# Fitting a nanobody to glucose 1-dehydrogenase II

The surface that the binder covers on glucose 1-dehydrogenase II spans a helix face, several strands and neighbouring loops. The binder is a nanobody, a single antibody domain with variable loops called CDR1, CDR2 and CDR3.

Target sequence: MSFKNKTIIITGGASGIGKATVEKFCHLGANVVIADLSDHGQQLSDSLNTAGHKTLFFKINVASEDENKALIEKTLQHFGGLDIIFANAGIAQDGSIDQLDFAHWKRLIDINLSAVYLLDKYAIEYWLKENKAGVIVNCGSIHSWVGKSGLTAYSASKKGGVNY

Starting nanobody: QVQLVEYGGGSVQAGGYLRLSCVASGSNLDEFLTGWYRQAPGKERELVASILLDIVTNYADSVKGRFTISRDNAKNTVYLQMNSLKPEDTAVYYCAAYDFVNLGSLYWGQGTQVTVSS

Here is the predicted structure of the unmutated complex.
């Protein structure tokens, strides 16, 4: 299993593409946190756990700072770590940051992704504090990205309020 | 080491179509996040489309509804179907692959030119 012992948060995971992504990562052996405002996410989590997968549902309004912080804390409490964020909910962007090299990740922080979404902020704080690498994938915007911190920084600046 | 080679670029009239392919060697791309970027003269390289796990796709707004990304894992190949081409789609198109397992390993192809005439 390519993602065995990887812990992944998927926002918007209760339906549509988010649900399909949850199911796929489960079959790849990941621990999956289903983060969604819809209580259908609990039913999905229960079904996947009955099938022998490792999931947790977390009901969240992704616009709430406190709830994003709590999501990270609960993920760490439940699975003991966090490796990947899959941002599928309609946060309007935006910072999909897909980098395991912490030096590149720190430079992104220094470029000030002021439009960094709250979930990304608290995940980055965890990875920096623990000297761990992590990956952010944003599939809900035109700027969903893989990899390079420079691309994420560019999209966030253009999208974040500068162009509003 | 992953090596990426793009095929299918060329010249086409506005309203036409092209299909790009990106053939990978050296590693299996099944679990990579893969995609297409483009760079027009005097512009920054921009994401055009990406695909993860053969089911999760993302597109630039300028190409939504016209371009389709897909992947054939058996052929280790990523495709970009480009329909209803416009002169503003003229660029060098690059295939990219990111390996989640090997920290910060982002691989690029050499690029293929796409030219769309009025």
């Amino acid at each position: 299993m390519s993602f065995k012992n990887k812990t992944i948060i998927i926002t918007g995971g209760a339906s549509g593409i988010g649900k399909a992504t949850v199911e796929k990562f489960c079959h790849l052996g990941a621990n999956v946190v289903i983060a969604d405002l819809s209580d259908h996410g609990q039913q999905l989590s229960d079904s996947l756990n009955t099938a022998g997968h490792k999931t947790l549902f977390f009901k969240i309004n992704v616009a709430s700072e406190d709830e994003n912080k709590a999501l990270i804390e609960k993920t760490l409490q439940h699975f003991g770590g966090l490796d990947i964020i899959f941002a599928n909910a309609g946060i309007a962007q935006d910072g999909s940051i897909d980098q395991l090299d912490f030096a590149h990740w720190k430079r992104l922080i220094d470029i000030n992704l002021s439009a960094v979404y709250l979930l990304d902020k608290y995940a980055i704080e965890y990875w920096l504090k623990e000297n761990k690498a992590g990956v952010i994938v944003n599939c809900g915007s035109i700027h969903s990205w893989v990899g390079k911190s420079g691309l994420t920084a560019y999209s966030a600046s253009k999208k974040g309020g500068v162009n509003y | 080491q992953v090596q990426l080679v793009e095929y299918g670029g060329g010249s086409v009239q506005a309203g036409g179509y092209l299909r790009l392919s990106c053939v990978a060697s050296g590693s299996n791309l099944d679990e990579f996040l893969t995609g297409w970027y483009r760079q027009a003269p005097g512009k920054e390289r921009e994401l055009v489309a990406s695909i993860l796990l053969d089911i999760v796709t993302n597109y630039a707004d300028s190409v939504k509804g016209r371009f389709t990304i897909s992947r054939d894992n058996a052929k280790n190949t990523v495709y970009l179907q480009m329909n209803s081409l416009k002169p503003e789609d003229t660029a060098v198109y690059y295939c990219a692959a990111y390996d989640f397992v090997n920290l910060g390993s982002l691989y690029w192809g050499q690029g293929t030119q796409v030219t769309v005439s009025s």

All structures and binding outcomes here are computed, not measured. Each mutant is built on the running best, initially the starting nanobody, and compared with it. Residues are numbered sequentially along each chain, not by an antibody scheme.

## 1. Mutant V56I

Is predicted binding tighter or looser after V56I? Neither, really, so the starting design stays.

Isoleucine adds a carbon to the nonpolar Val56 in the binder's CDR2. Neither version can be placed reliably on the target, leaving no contacts to interpret.

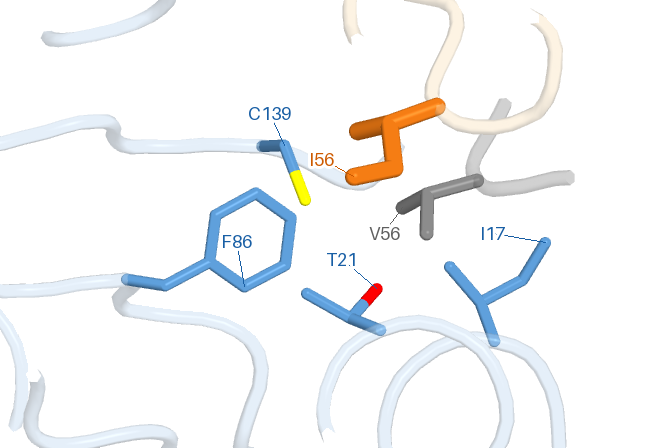
V56I, with the old side chain in gray, the new one in orange, and target Ile17, Thr21, Phe86 and Cys139 in blue. Here and below, any dashes link polar atoms that lie close in one sampled model; a bond that most other predictions lack is treated as absent in the text.

## 2. Mutant E31T

What's the verdict on E31T? Neutral. Predicted binding is about the same, and the mutation is not kept.

In CDR1, the acidic Glu31 becomes a short, uncharged threonine that rests against target Phe3. The starting design's placement is too uncertain to say what contact this replaces.

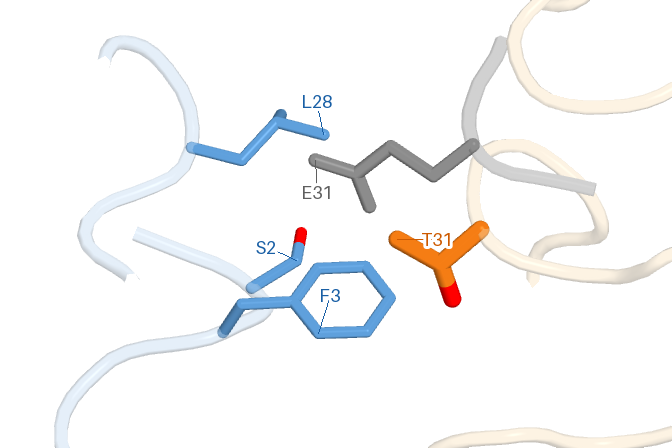
E31T beside target Ser2, Phe3 and Leu28.

## 3. Mutant D54F, Y59F, L103G

In the computational model, do D54F, Y59F and L103G tighten or loosen the complex? They loosen it and are dropped.

CDR2 trades the charge of Asp54 for an aromatic ring and loses the hydroxyl of Tyr59, while CDR3 loses the side chain of Leu103. With neither design dependably positioned, contacts cannot explain the decline.

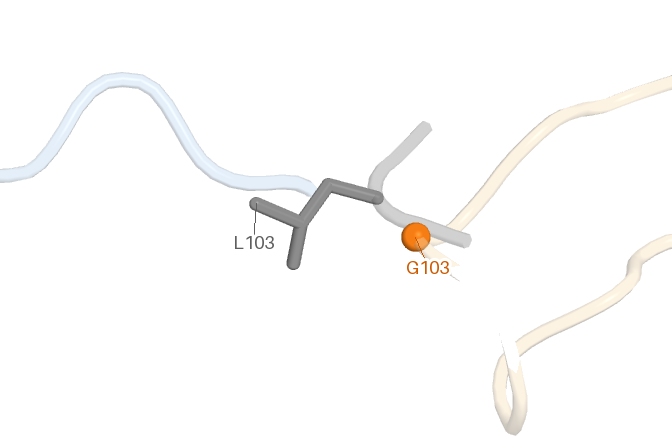
L103G, with the old binder laid onto the new pose and no target residue near enough to draw.

## 4. Mutant L53R, V101G, G104D

Is the mutant with L53R, V101G and G104D a downgrade from the running best? Yes, a predicted downgrade, so the starting design remains.

Charges arrive at position 53 in CDR2 and 104 in CDR3, and the binder gives up the nonpolar Leu53 and Val101. Losing that greasy surface may matter, but both poses are uncertain and no mutation is isolated.

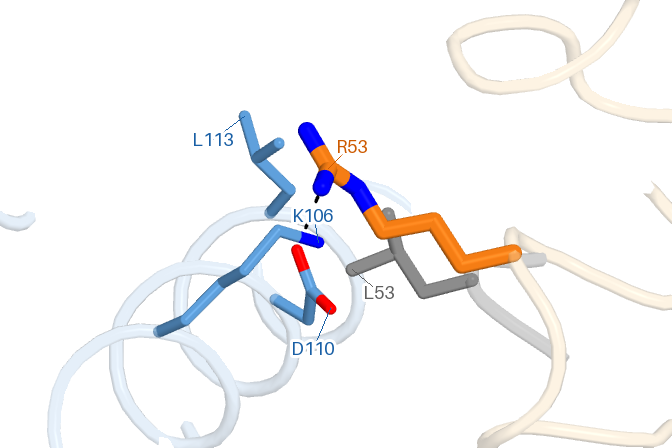
L53R, with the old binder laid onto the new pose near target Lys106, Asp110 and Leu113.

## 5. Mutant Y98F, L103P, L106Q

How does predicted binding shift, if at all, with Y98F, L103P and L106Q? It shifts upward, making this the running best.

The binder now has a credible placement. In its CDR3, Phe98 lies against target Tyr164, Pro103 meets target Val135, and Gln106 grazes Tyr164. Removing a hydroxyl makes the ring at 98 easier to bury, and proline may stiffen the loop against a nonpolar strand residue. The credit, however, belongs to the group.

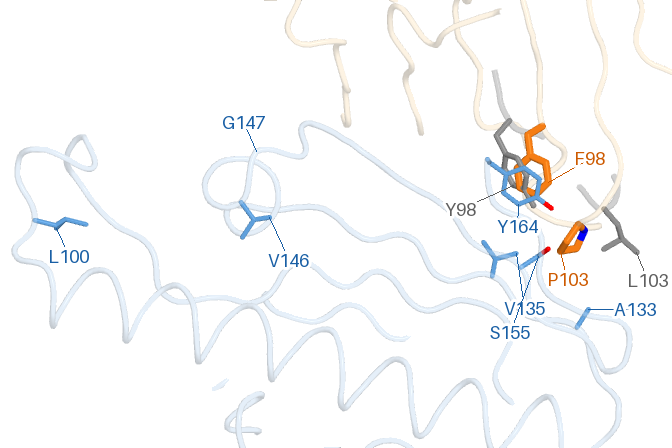
Y98F and L103P among target residues including Ala133, Val135, Ser155 and Tyr164.

## 6. Mutant E31T

Would E31T help or hurt the modelled interaction now? Neither, really, and Glu31 stays.

The binder's glutamate already leans on target Phe3. Threonine keeps that contact and adds target Ser2 as the pose moves, but the extra contact brings no clear predicted benefit.

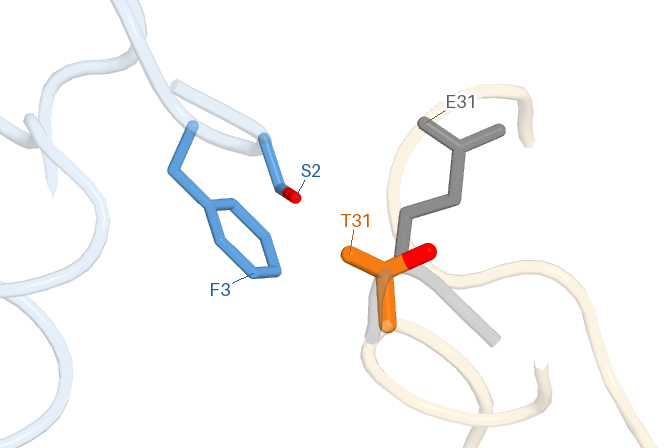
E31T next to target Ser2 and Phe3.

## 7. Mutant L53Q

Tighter or looser binding after L53Q? Far looser, by prediction, so Leu53 is retained.

This CDR2 leucine sits against Phe25 on the target helix. With glutamine, the binder no longer finds a convincing placement. Glutamine is similar in size but polar, which suggests that a hydrophobic partner for the Phe25 ring helps anchor the binder.

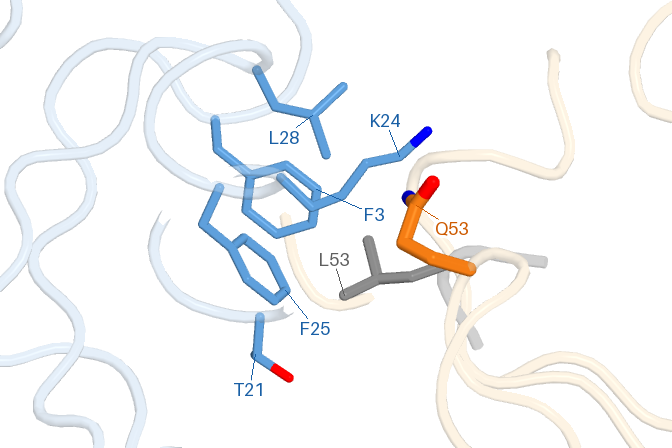
L53Q with target Phe3, Thr21, Lys24, Phe25 and Leu28.

## 8. Mutant D99S

What's the verdict on D99S? Favourable: predicted binding improves, and Ser99 joins the running best.

Asp99 in CDR3 has no consistent contact with the target, whereas serine brushes target Val135 and Tyr164. Nearby, binder Pro103 gains contact with target Gly134, and the backbone of binder Gly104 gains a hydrogen bond to target Ser155. Binder Glu31 leaves target Phe3. Serine's own contacts are faint, so the benefit may come from removing a charge and letting the loop settle.

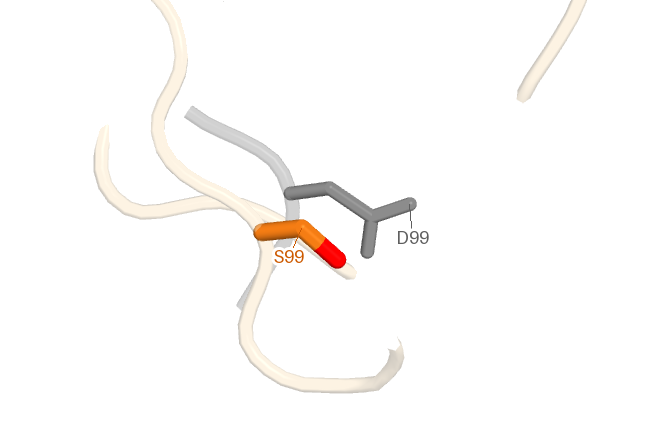
D99S, with no target residue close enough to draw.

## 9. Mutant G104H

Does G104H tighten or loosen the modelled complex? It loosens the complex, and Gly104 stays.

The backbone of this CDR3 glycine hydrogen-bonds to target Ser155 and Tyr164. Histidine instead rests on target Val146, and the binder moves, separating its Asn58 from target Leu151 and its Phe98 from Tyr164. Having no side chain, glycine probably permits a close approach or backbone bend that histidine cannot match.

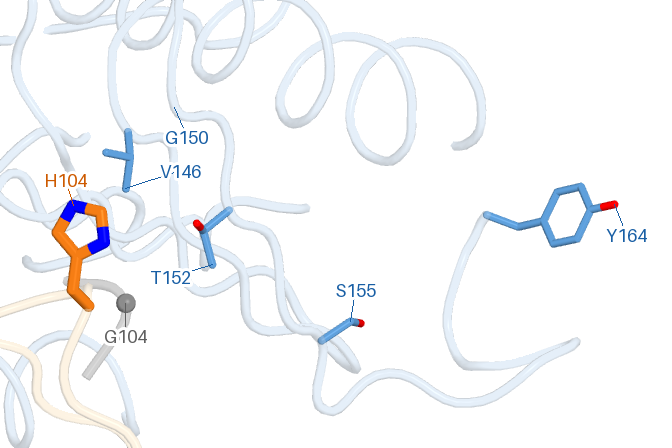
G104H near target Val146, Ser155 and Tyr164.

## 10. Mutant S50Y

Should S50Y be considered a downgrade from the running best? Yes, a large predicted downgrade, and it is discarded.

Ser50 in CDR2 only skims target Leu151. Tyrosine makes fuller contact there, but the pose changes: binder Asn58 loses target Gly150 and Leu151, and binder Phe98 loses target Tyr164. The bulky ring seems to act as a wedge, improving its own contact at the expense of others.

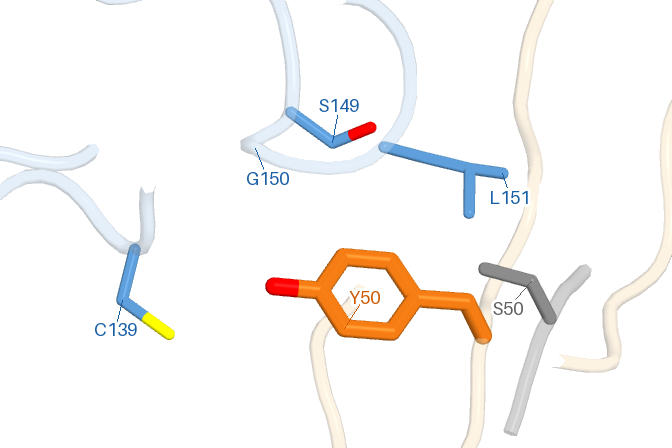
S50Y with target Cys139, Ser149, Gly150 and Leu151.

## 11. Mutant E31D

Which way, if any, does computed binding shift with E31D? Downward, so the running best stands.

Binder Glu31 now lies against target Met1. Aspartate, with the same charge on a shorter side chain, meets target Ser2 instead, and binder Phe98 parts from target Tyr164. That loss in CDR3 may contribute, though the contacts do not show how a CDR1 mutation causes it.

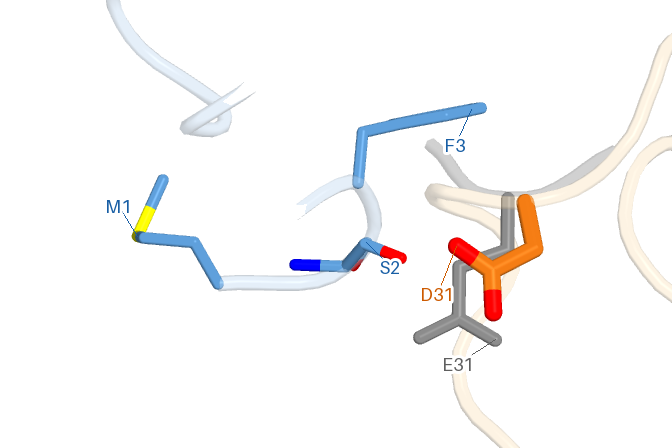
E31D beside target Met1, Ser2 and Phe3.

## 12. Mutant E31R

Would E31R help or hurt the predicted interaction? Neither, really, and it is not carried forward.

Arginine exchanges glutamate's contact with target Met1 for glancing ones with Ser2 and Phe3, while binder Asp30 gains a hydrogen bond to target Ser2. Since reversing the charge changes so little, a negative charge at 31 appears unnecessary.

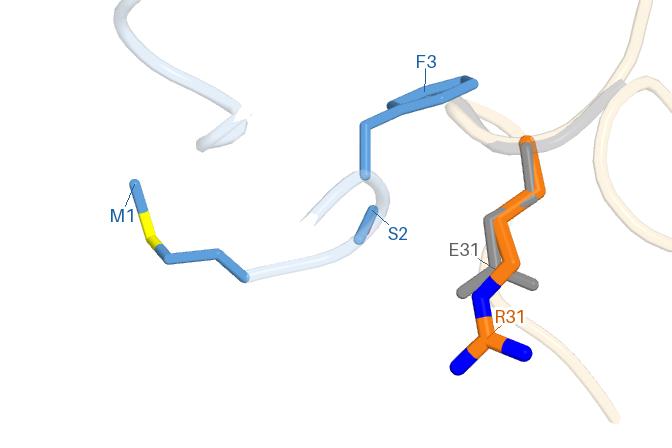
E31R beside target Met1, Ser2 and Phe3.

## 13. Mutant F100Y

Is binding expected to be tighter or looser after F100Y? Much looser, so the mutation is dropped.

Either ring at this CDR3 position lies among target Phe3, Ile84, Val135 and Val137, a wholly hydrophobic cluster. Tyrosine adds a hydroxyl with no evident hydrogen-bond partner, and the backbone of binder Gly104 loses its bond to target Ser155. The extra polarity, the extra length or both probably suit this cluster poorly.

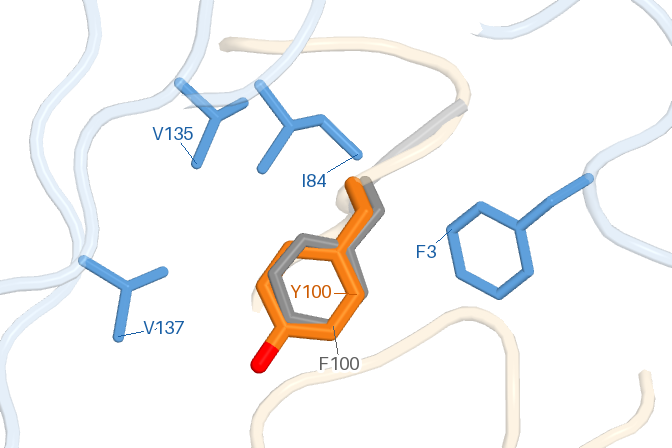
F100Y among target Phe3, Ile84, Val135 and Val137.

## 14. Mutant E31T

What's the verdict on E31T with Ser99 in place? Favourable: modelled binding improves, and this becomes the running best.

Threonine settles against target Ser2 and Phe3, where glutamate met Met1. The gain comes although binder Leu33 leaves target Leu151 and binder Gly104 loses its backbone bond to target Ser155, so that bond seems dispensable. Threonine's methyl group may suit the Phe3 ring, yet the same contacts bring no gain in mutant 6. The mutation's value apparently depends on the rest of the binder.

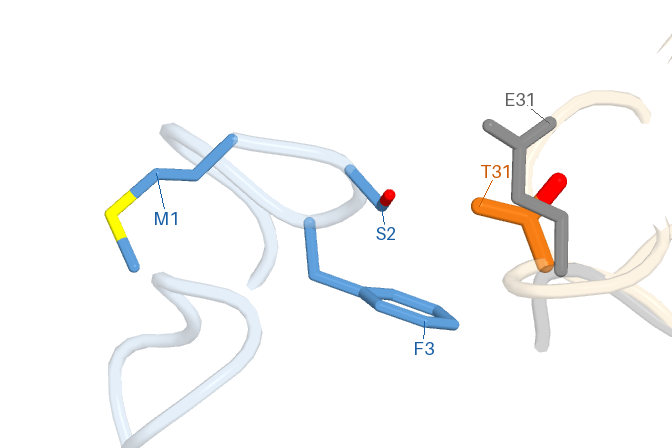
E31T with target Met1, Ser2 and Phe3.

## 15. Mutant V56I

In the model, does V56I tighten or loosen the present complex? It loosens it, and Val56 stays.

This CDR2 valine bridges target Ile17 on the helix and Phe86 on a strand. Isoleucine keeps only Ile17, and the binder changes position. The spot may be too snug for an extra carbon, a cost that would not show in mutant 1, where the binder has no settled placement.

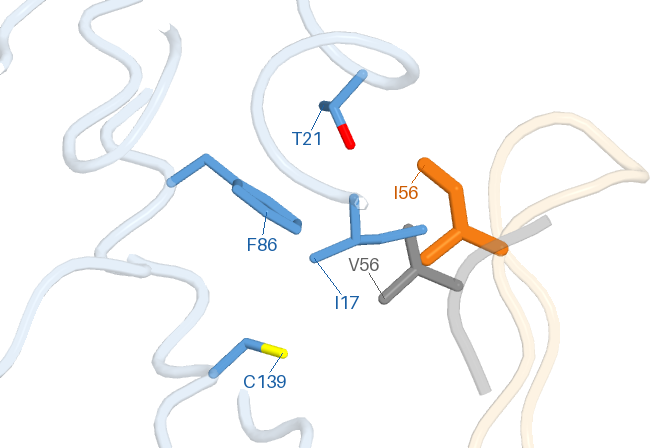
V56I near target Ile17, Thr21, Phe86 and Cys139.

## 16. Mutant I55F

Does I55F count as a downgrade from the running best? No, it is predicted to be essentially a lateral move, and Ile55 remains.

Ile55 in CDR2 touches target Ala20. Phenylalanine spreads further along the helix, reaching Thr21 and Lys24 as well. There seems to be room for a ring, but covering these more polar residues earns no clear reward.

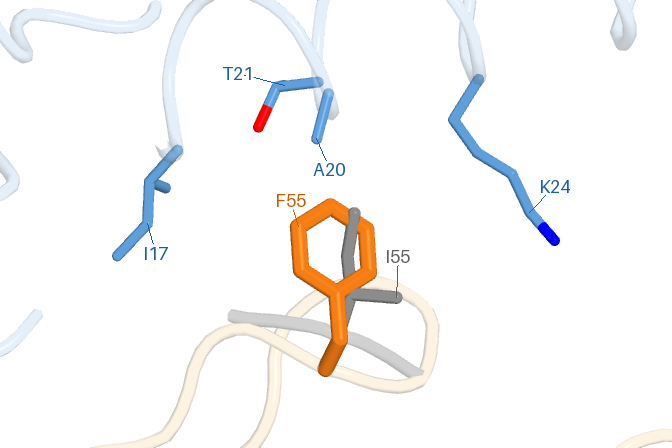
I55F alongside target Ile17, Ala20, Thr21 and Lys24.

## 17. Mutant I55Y, F98Y, P103V

How does predicted binding shift, if at all, with I55Y, F98Y and P103V? It shifts sharply downward, and none is kept.

In CDR2, Tyr55 keeps the contact with target Ala20, adds Lys24, and hydrogen-bonds to the backbone of Ala20 and Thr21 and to the Thr21 side chain. In CDR3, Tyr98 adds target Val135 and Ser155 to its Tyr164 contact, while Val103 covers target Ala133, Gly134 and Val135 as proline does. However, binder Val56 loses target Ile17, and binder Val101 loses target Phe3.

The new polar bonds may fail to repay lost hydrophobic packing, or the loop may miss proline's rigidity. No single mutation can be blamed.

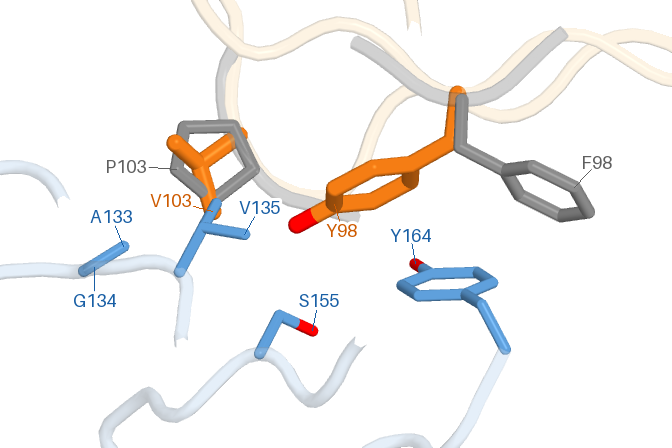
P103V and F98Y with target Ala133, Gly134, Val135, Ser155 and Tyr164.

## 18. Mutant F100L

Would F100L help or hurt the computed interaction? It helps greatly, giving a new running best.

Phe100 in CDR3 contacts target Phe3, Ile84, Val135 and Val137, while leucine keeps only Phe3, so contacts alone do not explain the gain. Together with the tyrosine result, it suggests that an aromatic ring crowds this spot and that a smaller hydrophobic side chain lets the binder seat better.

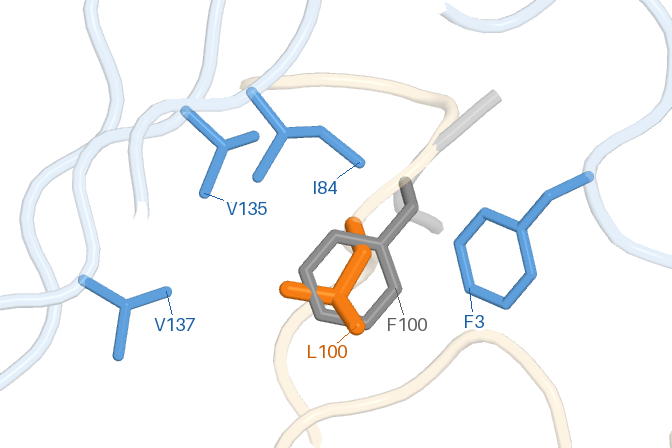
F100L with target Phe3, Ile84, Val135 and Val137.

## The overall best design

Mutant 18 is the overall best, carrying E31T, Y98F, D99S, F100L, L103P and L106Q. It is predicted to bind far better than the starting nanobody, and its interface is modelled with confidence.

Final sequence: QVQLVEYGGGSVQAGGYLRLSCVASGSNLDTFLTGWYRQAPGKERELVASILLDIVTNYADSVKGRFTISRDNAKNTVYLQMNSLKPEDTAVYYCAAFSLVNPGSQYWGQGTQVTVSS

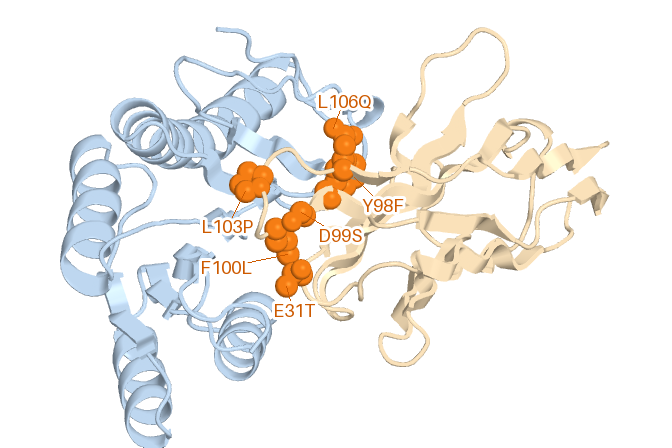
The whole final complex, with the target in pale blue, the binder in pale orange, and side chains that differ from the start as orange spheres.

## What this target wants from a binder

The predictions favour a largely hydrophobic interface of modestly sized side chains. CDR2 covers the helix and its surroundings: Leu53 meets target Lys24 and Phe25, Ile55 meets Ala20 and Lys24, Val56 meets Ile17 and Phe86, and Leu52 also meets Phe86. Binder Asp54 adds a salt bridge to target Lys24, and binder Asn58 rests on target Gly140.

In CDR3, Pro103 lies along target Ala133 to Val135, and Phe98 ends up on target Ile142, which it shares with binder Leu33. Binder Thr31, Leu100 and Val101 gather around target Phe3.

Single mutations give the firmest guidance. The predictions favour leucine at binder positions 53 and 100, valine at 56, serine at 99, glycine at 104 and, once Ser99 is present, threonine at 31. Phe98, Pro103 and Gln106 are supported only as a group, and position 55 tolerates phenylalanine without benefit. The predictions argue against polar glutamine at 53, aspartate at 31, aromatic rings at 100, especially tyrosine, and added bulk at 50, 56 or 104.